Q: The target is bacterial large ribosomal subunit protein uL22: MEVKATAKTVRIAPRKVRLVLDLVRGKDAAEAAAILKFTPNHAAAEIGKVLKSAVANATNNHKLDESKLYIKACYANEGITMKRFMPAAKGNAHQILKRTSHITVVVDER

The starting antibody Fv is: VH: EVQLLESGGGLVQPGGSLRLSCAASGFTSIVYIDSWVRQAPGKGLEWVSSITSRGTDIYYADSVKGRFTISRDNSKNTLYLQMNSLRAEDTAVYYCAREEIALTPDKDDEIVWGQGTTVTVSS VL: QAVLTQPASLSASPGASASLTCTLRSGIDVGYHSIYWYQQKPGSPPQYLLRYYSDSDKQQGSGVPSRFSGSKDASANAGILLISGLQSEDEADYYCMIEHSKGLVFGGGTKLTVL

Predicted complex (target, then binder):
Amino acid sequence: MEVKATAKTVRIAPRKVRLVLDLVRGKDAAEAAAILKFTPNHAAAEIGKVLKSAVANATNNHKLDESKLYIKACYANEGITMKRFMPAAKGNAHQILKRTSHITVVVDER
Amino acid sequence: EVQLLESGGGLVQPGGSLRLSCAASGFTSIVYIDSWVRQAPGKGLEWVSSITSRGTDIYYADSVKGRFTISRDNSKNTLYLQMNSLRAEDTAVYYCAREEIALTPDKDDEIVWGQGTTVTVSS
Amino acid sequence: QAVLTQPASLSASPGASASLTCTLRSGIDVGYHSIYWYQQKPGSPPQYLLRYYSDSDKQQGSGVPSRFSGSKDASANAGILLISGLQSEDEADYYCMIEHSKGLVFGGGTKLTVL
């Protein structure tokens, strides 16, 4: 039985998230948690939170065996892109693009 | 009550070998990282090696790569460190430590240390 | 250059506060690391105190008094351990740690003396 969790509008660009997701796709939940702890970047921290939520959904809501859980699928969808105007000298617009992601982790029993 | 208990330390000549053991008891989490951390006399803590609870991801400090091997036997709840080609600089108290990783929000992460076992490498 | 730098010693009076710093090497951003703190008294193994990543992502060790707290100083690129209401029993060595480069790295430790 597949169980998932999604974090919406995470302030990390999807490409950066996908690089880290590639490290953990298909891994047991325990392996994935360790890999994410040893990956020192913002995306790994956020993916770790999503993994925790997916495991909690699996064990608490669906009574799945935590010891058998693995990441069956994981992906990042593009969220909104925030356009920030920063007033610059002489009144010109200084546009800054802040990309966001929706991060999904799907777990299942092996 | 959770416990980690190291054994296997002793006196060994340079170039020799020792195997350290760390017996775990009382733990209920299935997601954890086990580590060996050493402390030379009068010095600070130095990470040696780590292994995941399933034994599939293993990490070593550069100073021990190729000489030390971390492993575990989950049927015995025991962590091992095989130390080969020992050097005087390997003289230390060796601790095992476990970080339990809370996979659900209603539980806390927990880090437990053993009492240590002494390794002396001397002629 | 060391990955983590801690002052070798620090002294403070009973009842005062002590602020222990753990400075990360240039090129490693404190904002993207959980900072772990450990206490070690003579003749004893280290004991876990707390972890701090952010105010919404932190964890106090089991049985660790609330007068121990973690924070970060982004301008100094440092993790901070604050000990308020110092007691004589707080005299110990304190180590910080991070995950870095596929491993764990400890700072050199700070000896806290309570006078």

A: Every structure and binding outcome here is computed rather than measured.

Q: Numbering sequentially along each chain, would you keep the heavy Ile101→Pro variant or drop it?

A: Drop it; predicted binding suffers. In CDR-H3, Ile101 rests against target Lys37, whereas the proline variant cannot be placed reliably. Proline shortens the side chain's reach and constrains the backbone, and either could unsettle the loop.

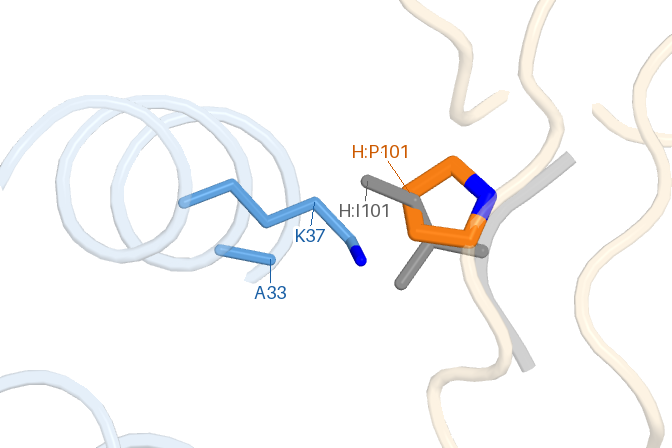
Heavy Ile101→Pro near target Ala33 and Lys37, with the old side chain gray, the new one orange and target residues blue. In every panel, a dashed line is a polar contact in that particular model; the text counts only contacts that most of the models share.

Q: Is heavy Ala102→Tyr predicted to strengthen or weaken binding?

A: Neither; it stays about the same. This CDR-H3 alanine makes a backbone hydrogen bond to target Lys52, which tyrosine only grazes. Heavy Leu103 gains contact with target Ala29 while heavy Thr104 loses target Ala56, so the changes may offset each other.

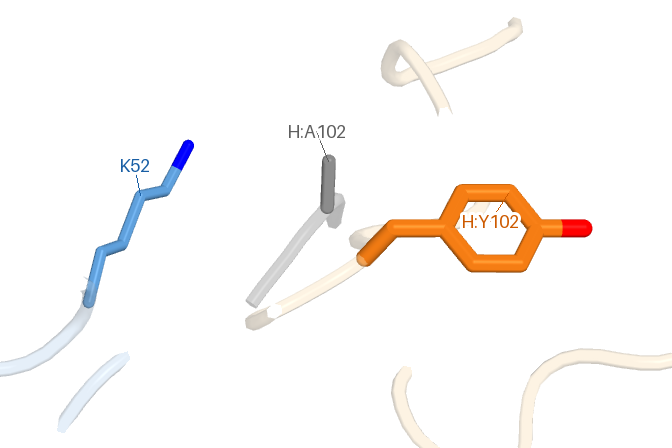
Heavy Ala102→Tyr beside target Lys52.

Q: Does heavy Ile101→Ser improve recognition of the target?

A: No, predicted recognition worsens sharply. Isoleucine's packing on target Lys37 gives way to an uncertain binding arrangement. Small, polar serine probably cannot supply the nonpolar surface needed here.

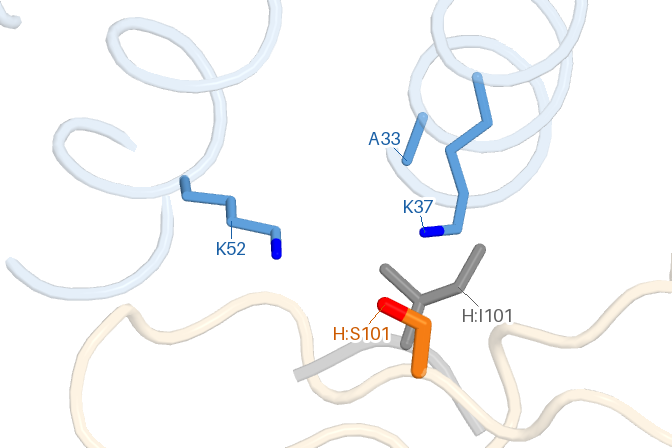
Heavy Ile101→Ser with target Ala33, Lys37 and Lys52.

Q: If we introduce heavy Ile30→Leu, should we expect improvement?

A: No, expect no meaningful change. In CDR-H1, isoleucine lies against target loop residues Glu66 and Ser67, while leucine just brushes Ser67. That packing seems to contribute little.

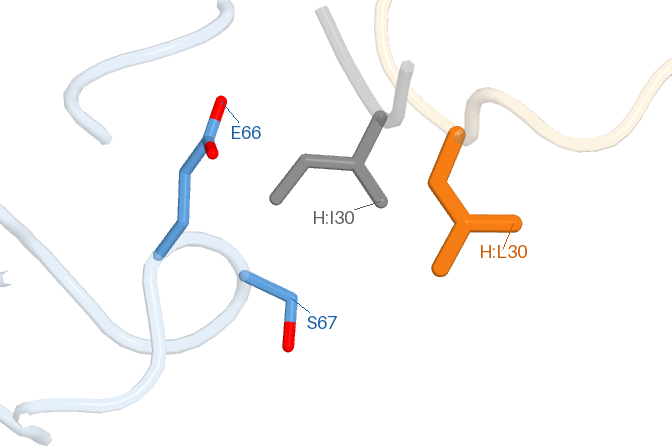
Heavy Ile30→Leu near target Glu66 and Ser67.

Q: Assuming light Tyr32→Asn were built, would it beat the running best?

A: Probably not; they are predicted to be even, so the starting design stays. This CDR-L1 position shifts its packing from target His42 to Asn41, and light Tyr53 picks up His42, perhaps compensating. Target Lys37 also loses packing from heavy Glu99 and has the like-charged light Arg51 nearby.

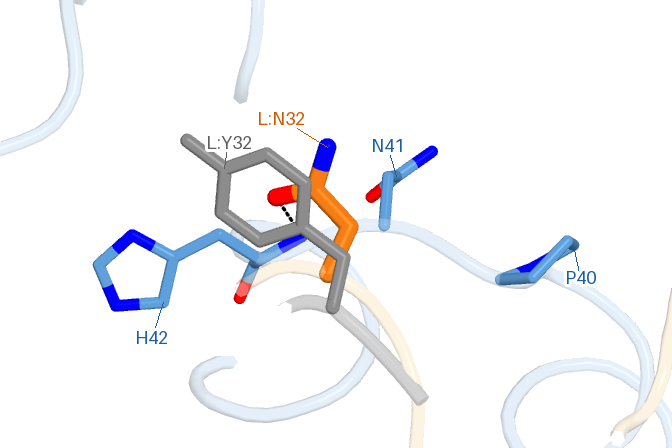
Light Tyr32→Asn with target Pro40, Asn41 and His42.

Q: Does light Tyr32→Asp leave binding unchanged?

A: No, predicted binding goes up, and this becomes the running best. Where tyrosine packs against target His42, aspartate forms a hydrogen bond to it. Since the similarly sized asparagine brings no gain, the carboxylate may be the better acceptor for this loop. Elsewhere, heavy Thr52 and Arg54 gain hydrogen bonds to target Glu31, which could also help, while heavy Glu99 loses its packing on target Lys37.

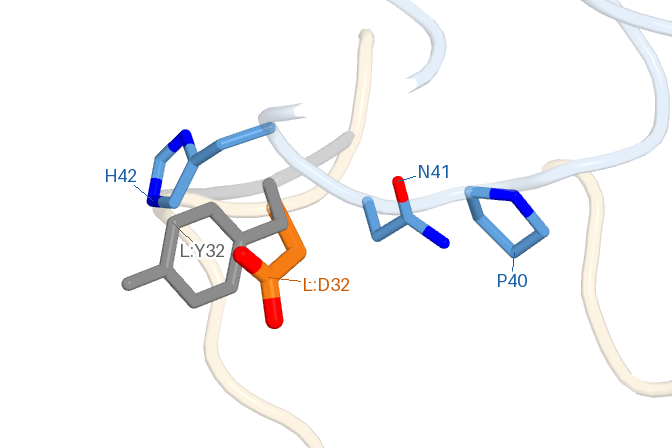
Light Tyr32→Asp with target Pro40, Asn41 and His42.

Q: With light Asp32 carried forward, would you keep or drop heavy Ile101→Glu?

A: Drop it; predicted binding suffers badly. Isoleucine now sits against target Ala33, Ala34 and Lys37, and with glutamate no dependable placement emerges. A negative charge might seem to suit lysine, but the alanines and lysine's hydrocarbon stem form a largely nonpolar patch. Together with proline and serine, this suggests a need for hydrophobic bulk.

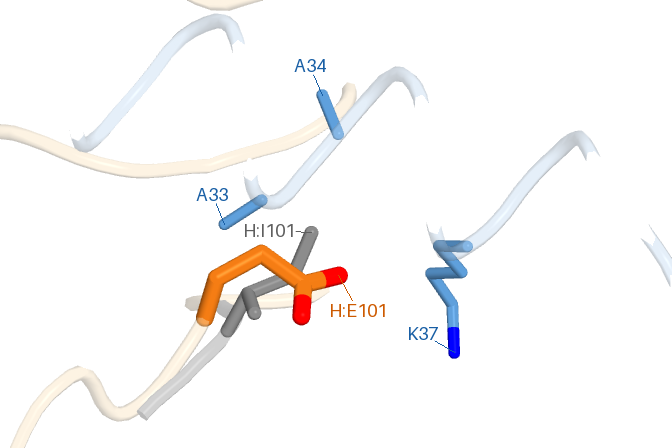
Heavy Ile101→Glu with target Ala33, Ala34 and Lys37.

Q: Is heavy Asp57→Leu predicted to strengthen or weaken binding?

A: It is predicted to strengthen it greatly, and the replacement joins the running best. In CDR-H2, aspartate touches target Ile35 but puts its negative charge near target Glu31. Leucine keeps the Ile35 contact, probably relieving repulsion while better matching that hydrophobic helix residue. The gain comes even though heavy Thr52 and Arg54 lose their hydrogen bonds to target Glu31, and heavy Ile33 loses contact with target Ala34.

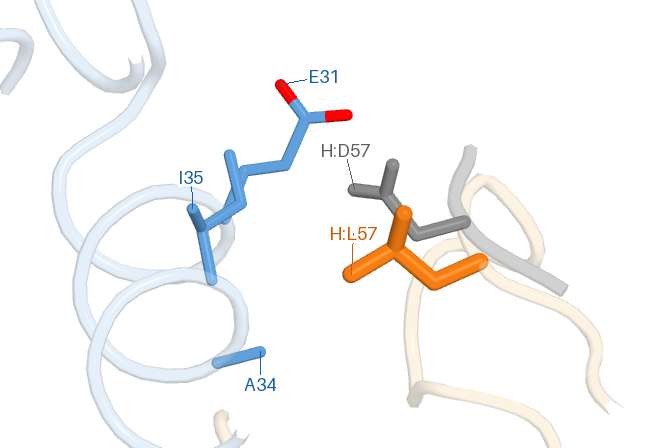
Heavy Asp57→Leu with target Glu31, Ala34 and Ile35.

Q: Does light Gly103→Phe confer improved recognition?

A: No, modelled recognition worsens, so glycine stays. This CDR-L3 glycine lightly touches target Phe38, but the added ring finds no consistent partner on the target. Heavy Ala102 also loses its backbone hydrogen bond to target Lys52. The loop may need glycine's small size or flexibility, though the contacts don't settle that.

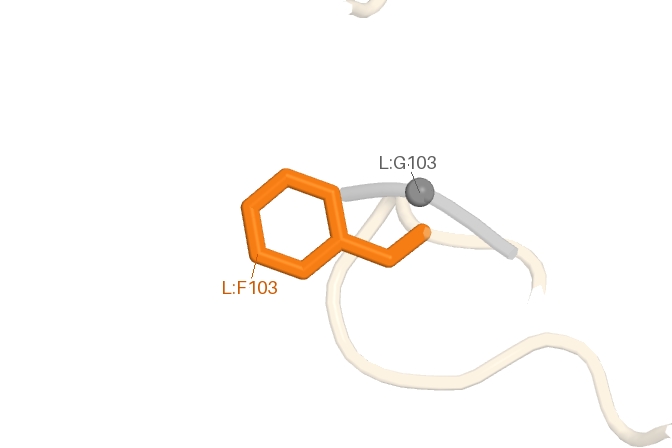
Light Gly103→Phe, with no target residue close enough to be drawn.

Q: If we introduce light Glu99→Tyr, should we expect the binder to improve?

A: Yes, expect a large improvement, making this the running best. Glutamate at this CDR-L3 position contacts target Phe38, whereas tyrosine lies against both Phe38 and Lys37. An aromatic ring plausibly suits the phenyl group and lysine stem better than a carboxylate does.

Light Leu104 also gains packing on target Phe38, and light Asp32 forms a backbone-to-backbone hydrogen bond with target Asn41. The bond from heavy Ala102 to target Lys52 disappears here too, so it appears dispensable.

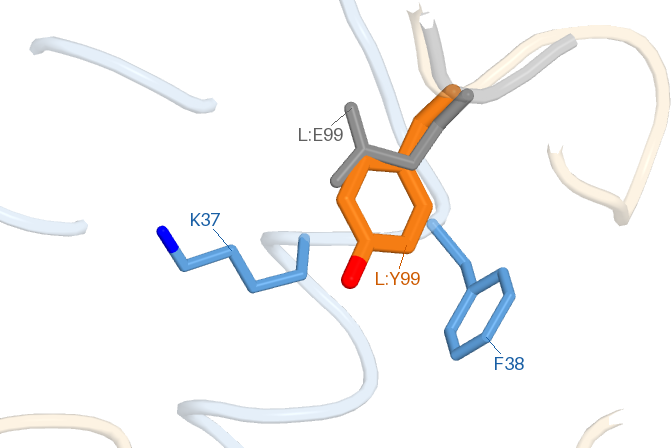
Light Glu99→Tyr with target Lys37 and Phe38.

Q: If heavy Thr52→Asn were built, would it beat that design?

A: Probably not; the prediction puts them level. Both small polar residues meet target Ala34 from CDR-H2, which may explain the tie. Heavy Ile33 gains contact with that alanine, while heavy Pro105 loses target Ala56 and light Leu104 loses target Phe38.

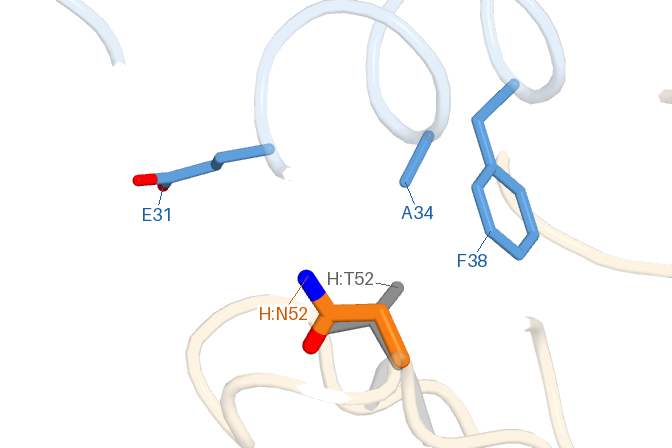
Heavy Thr52→Asn with target Glu31, Ala34 and Phe38.

Q: Does heavy Ala102→Gly leave binding unchanged?

A: Yes, predicted binding is essentially unchanged. Alanine and glycine both only skim target Lys52, although heavy Pro105 loses contact with target Ala56. With tyrosine also neutral in an earlier round, this side chain seems to matter little.

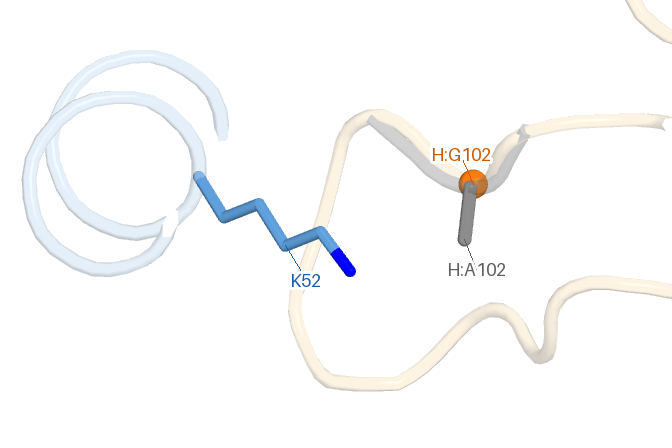
Heavy Ala102→Gly beside target Lys52.

Q: Would you keep heavy Thr104→Leu or drop it?

A: Either way; computed binding hardly shifts, and threonine stays. In CDR-H3, threonine covers target Val55 and Ala56, while leucine reaches Val55 and Thr59 along the helix. Heavy Leu103 gains target Ala29 and Val55. At target Lys52, heavy Ala102 regains its backbone hydrogen bond and heavy Pro105 loses its packing. The added contacts bring no clear benefit.

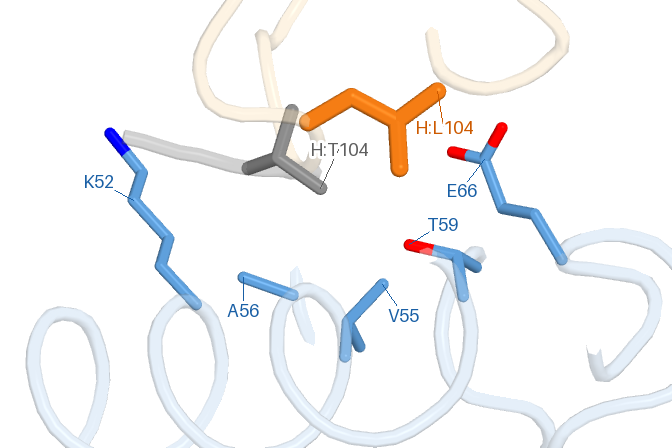
Heavy Thr104→Leu with target Lys52, Val55, Ala56, Thr59 and Glu66.

Q: Is heavy Arg54→Phe predicted to strengthen or weaken binding?

A: Neither; it stays about the same, so arginine remains. This CDR-H2 residue packs against target Asp28 and forms a salt bridge with it. Phenylalanine gives up the bridge but touches target Asp28 and Ala30, perhaps trading charge attraction for packing. Heavy Ile101 gains target Ala34, while light Leu104 loses target Phe38.

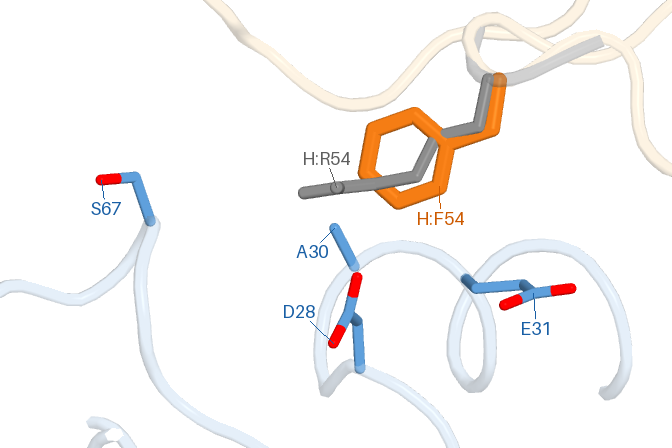
Heavy Arg54→Phe with target Asp28, Ala30, Glu31 and Ser67.

Q: Which design ranks best overall?

A: The one with heavy Asp57→Leu/light Tyr32→Asp/light Glu99→Tyr. It is predicted to bind far better than the start, with a confidently modelled interface.

Its sequence is: VH: EVQLLESGGGLVQPGGSLRLSCAASGFTSIVYIDSWVRQAPGKGLEWVSSITSRGTLIYYADSVKGRFTISRDNSKNTLYLQMNSLRAEDTAVYYCAREEIALTPDKDDEIVWGQGTTVTVSS VL: QAVLTQPASLSASPGASASLTCTLRSGIDVGDHSIYWYQQKPGSPPQYLLRYYSDSDKQQGSGVPSRFSGSKDASANAGILLISGLQSEDEADYYCMIYHSKGLVFGGGTKLTVL

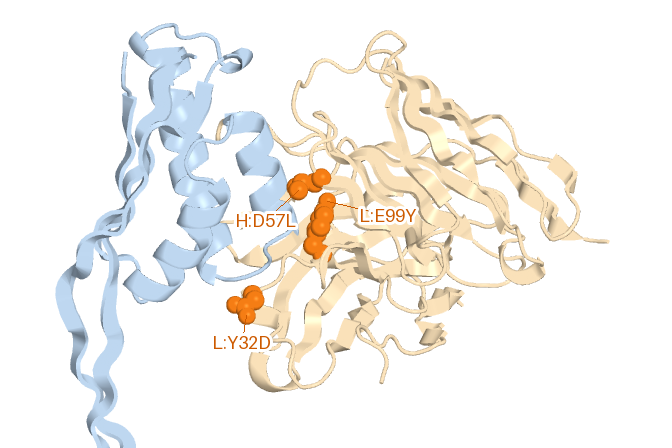
The whole final complex, with the target pale blue, the binder pale orange and side chains that differ from the start as orange spheres.

Q: What does this target want from a binder?

A: The predictions favor nonpolar coverage of the target helix from Ala33 to Phe38. That means isoleucine at heavy 101 against target Ala33 and Lys37, an uncharged hydrophobic residue such as leucine at heavy 57 against target Ile35, and an aromatic ring at light 99 against target Lys37 and Phe38.

Polar contacts surround that core. Aspartate is favored at light 32, where it hydrogen-bonds to the target backbone at Asn41 and His42. Heavy Glu99 and Asp109 form salt bridges with target Lys37, and light Tyr36 hydrogen-bonds to it, though no replacement tests those three.

Heavy 30, 52, 54, 102 and 104 tolerate the replacements tried without predicted gain. The predictions disfavor proline, serine or glutamate at heavy 101, a negative charge at heavy 57 beside target Glu31, and a bulky ring in place of light Gly103.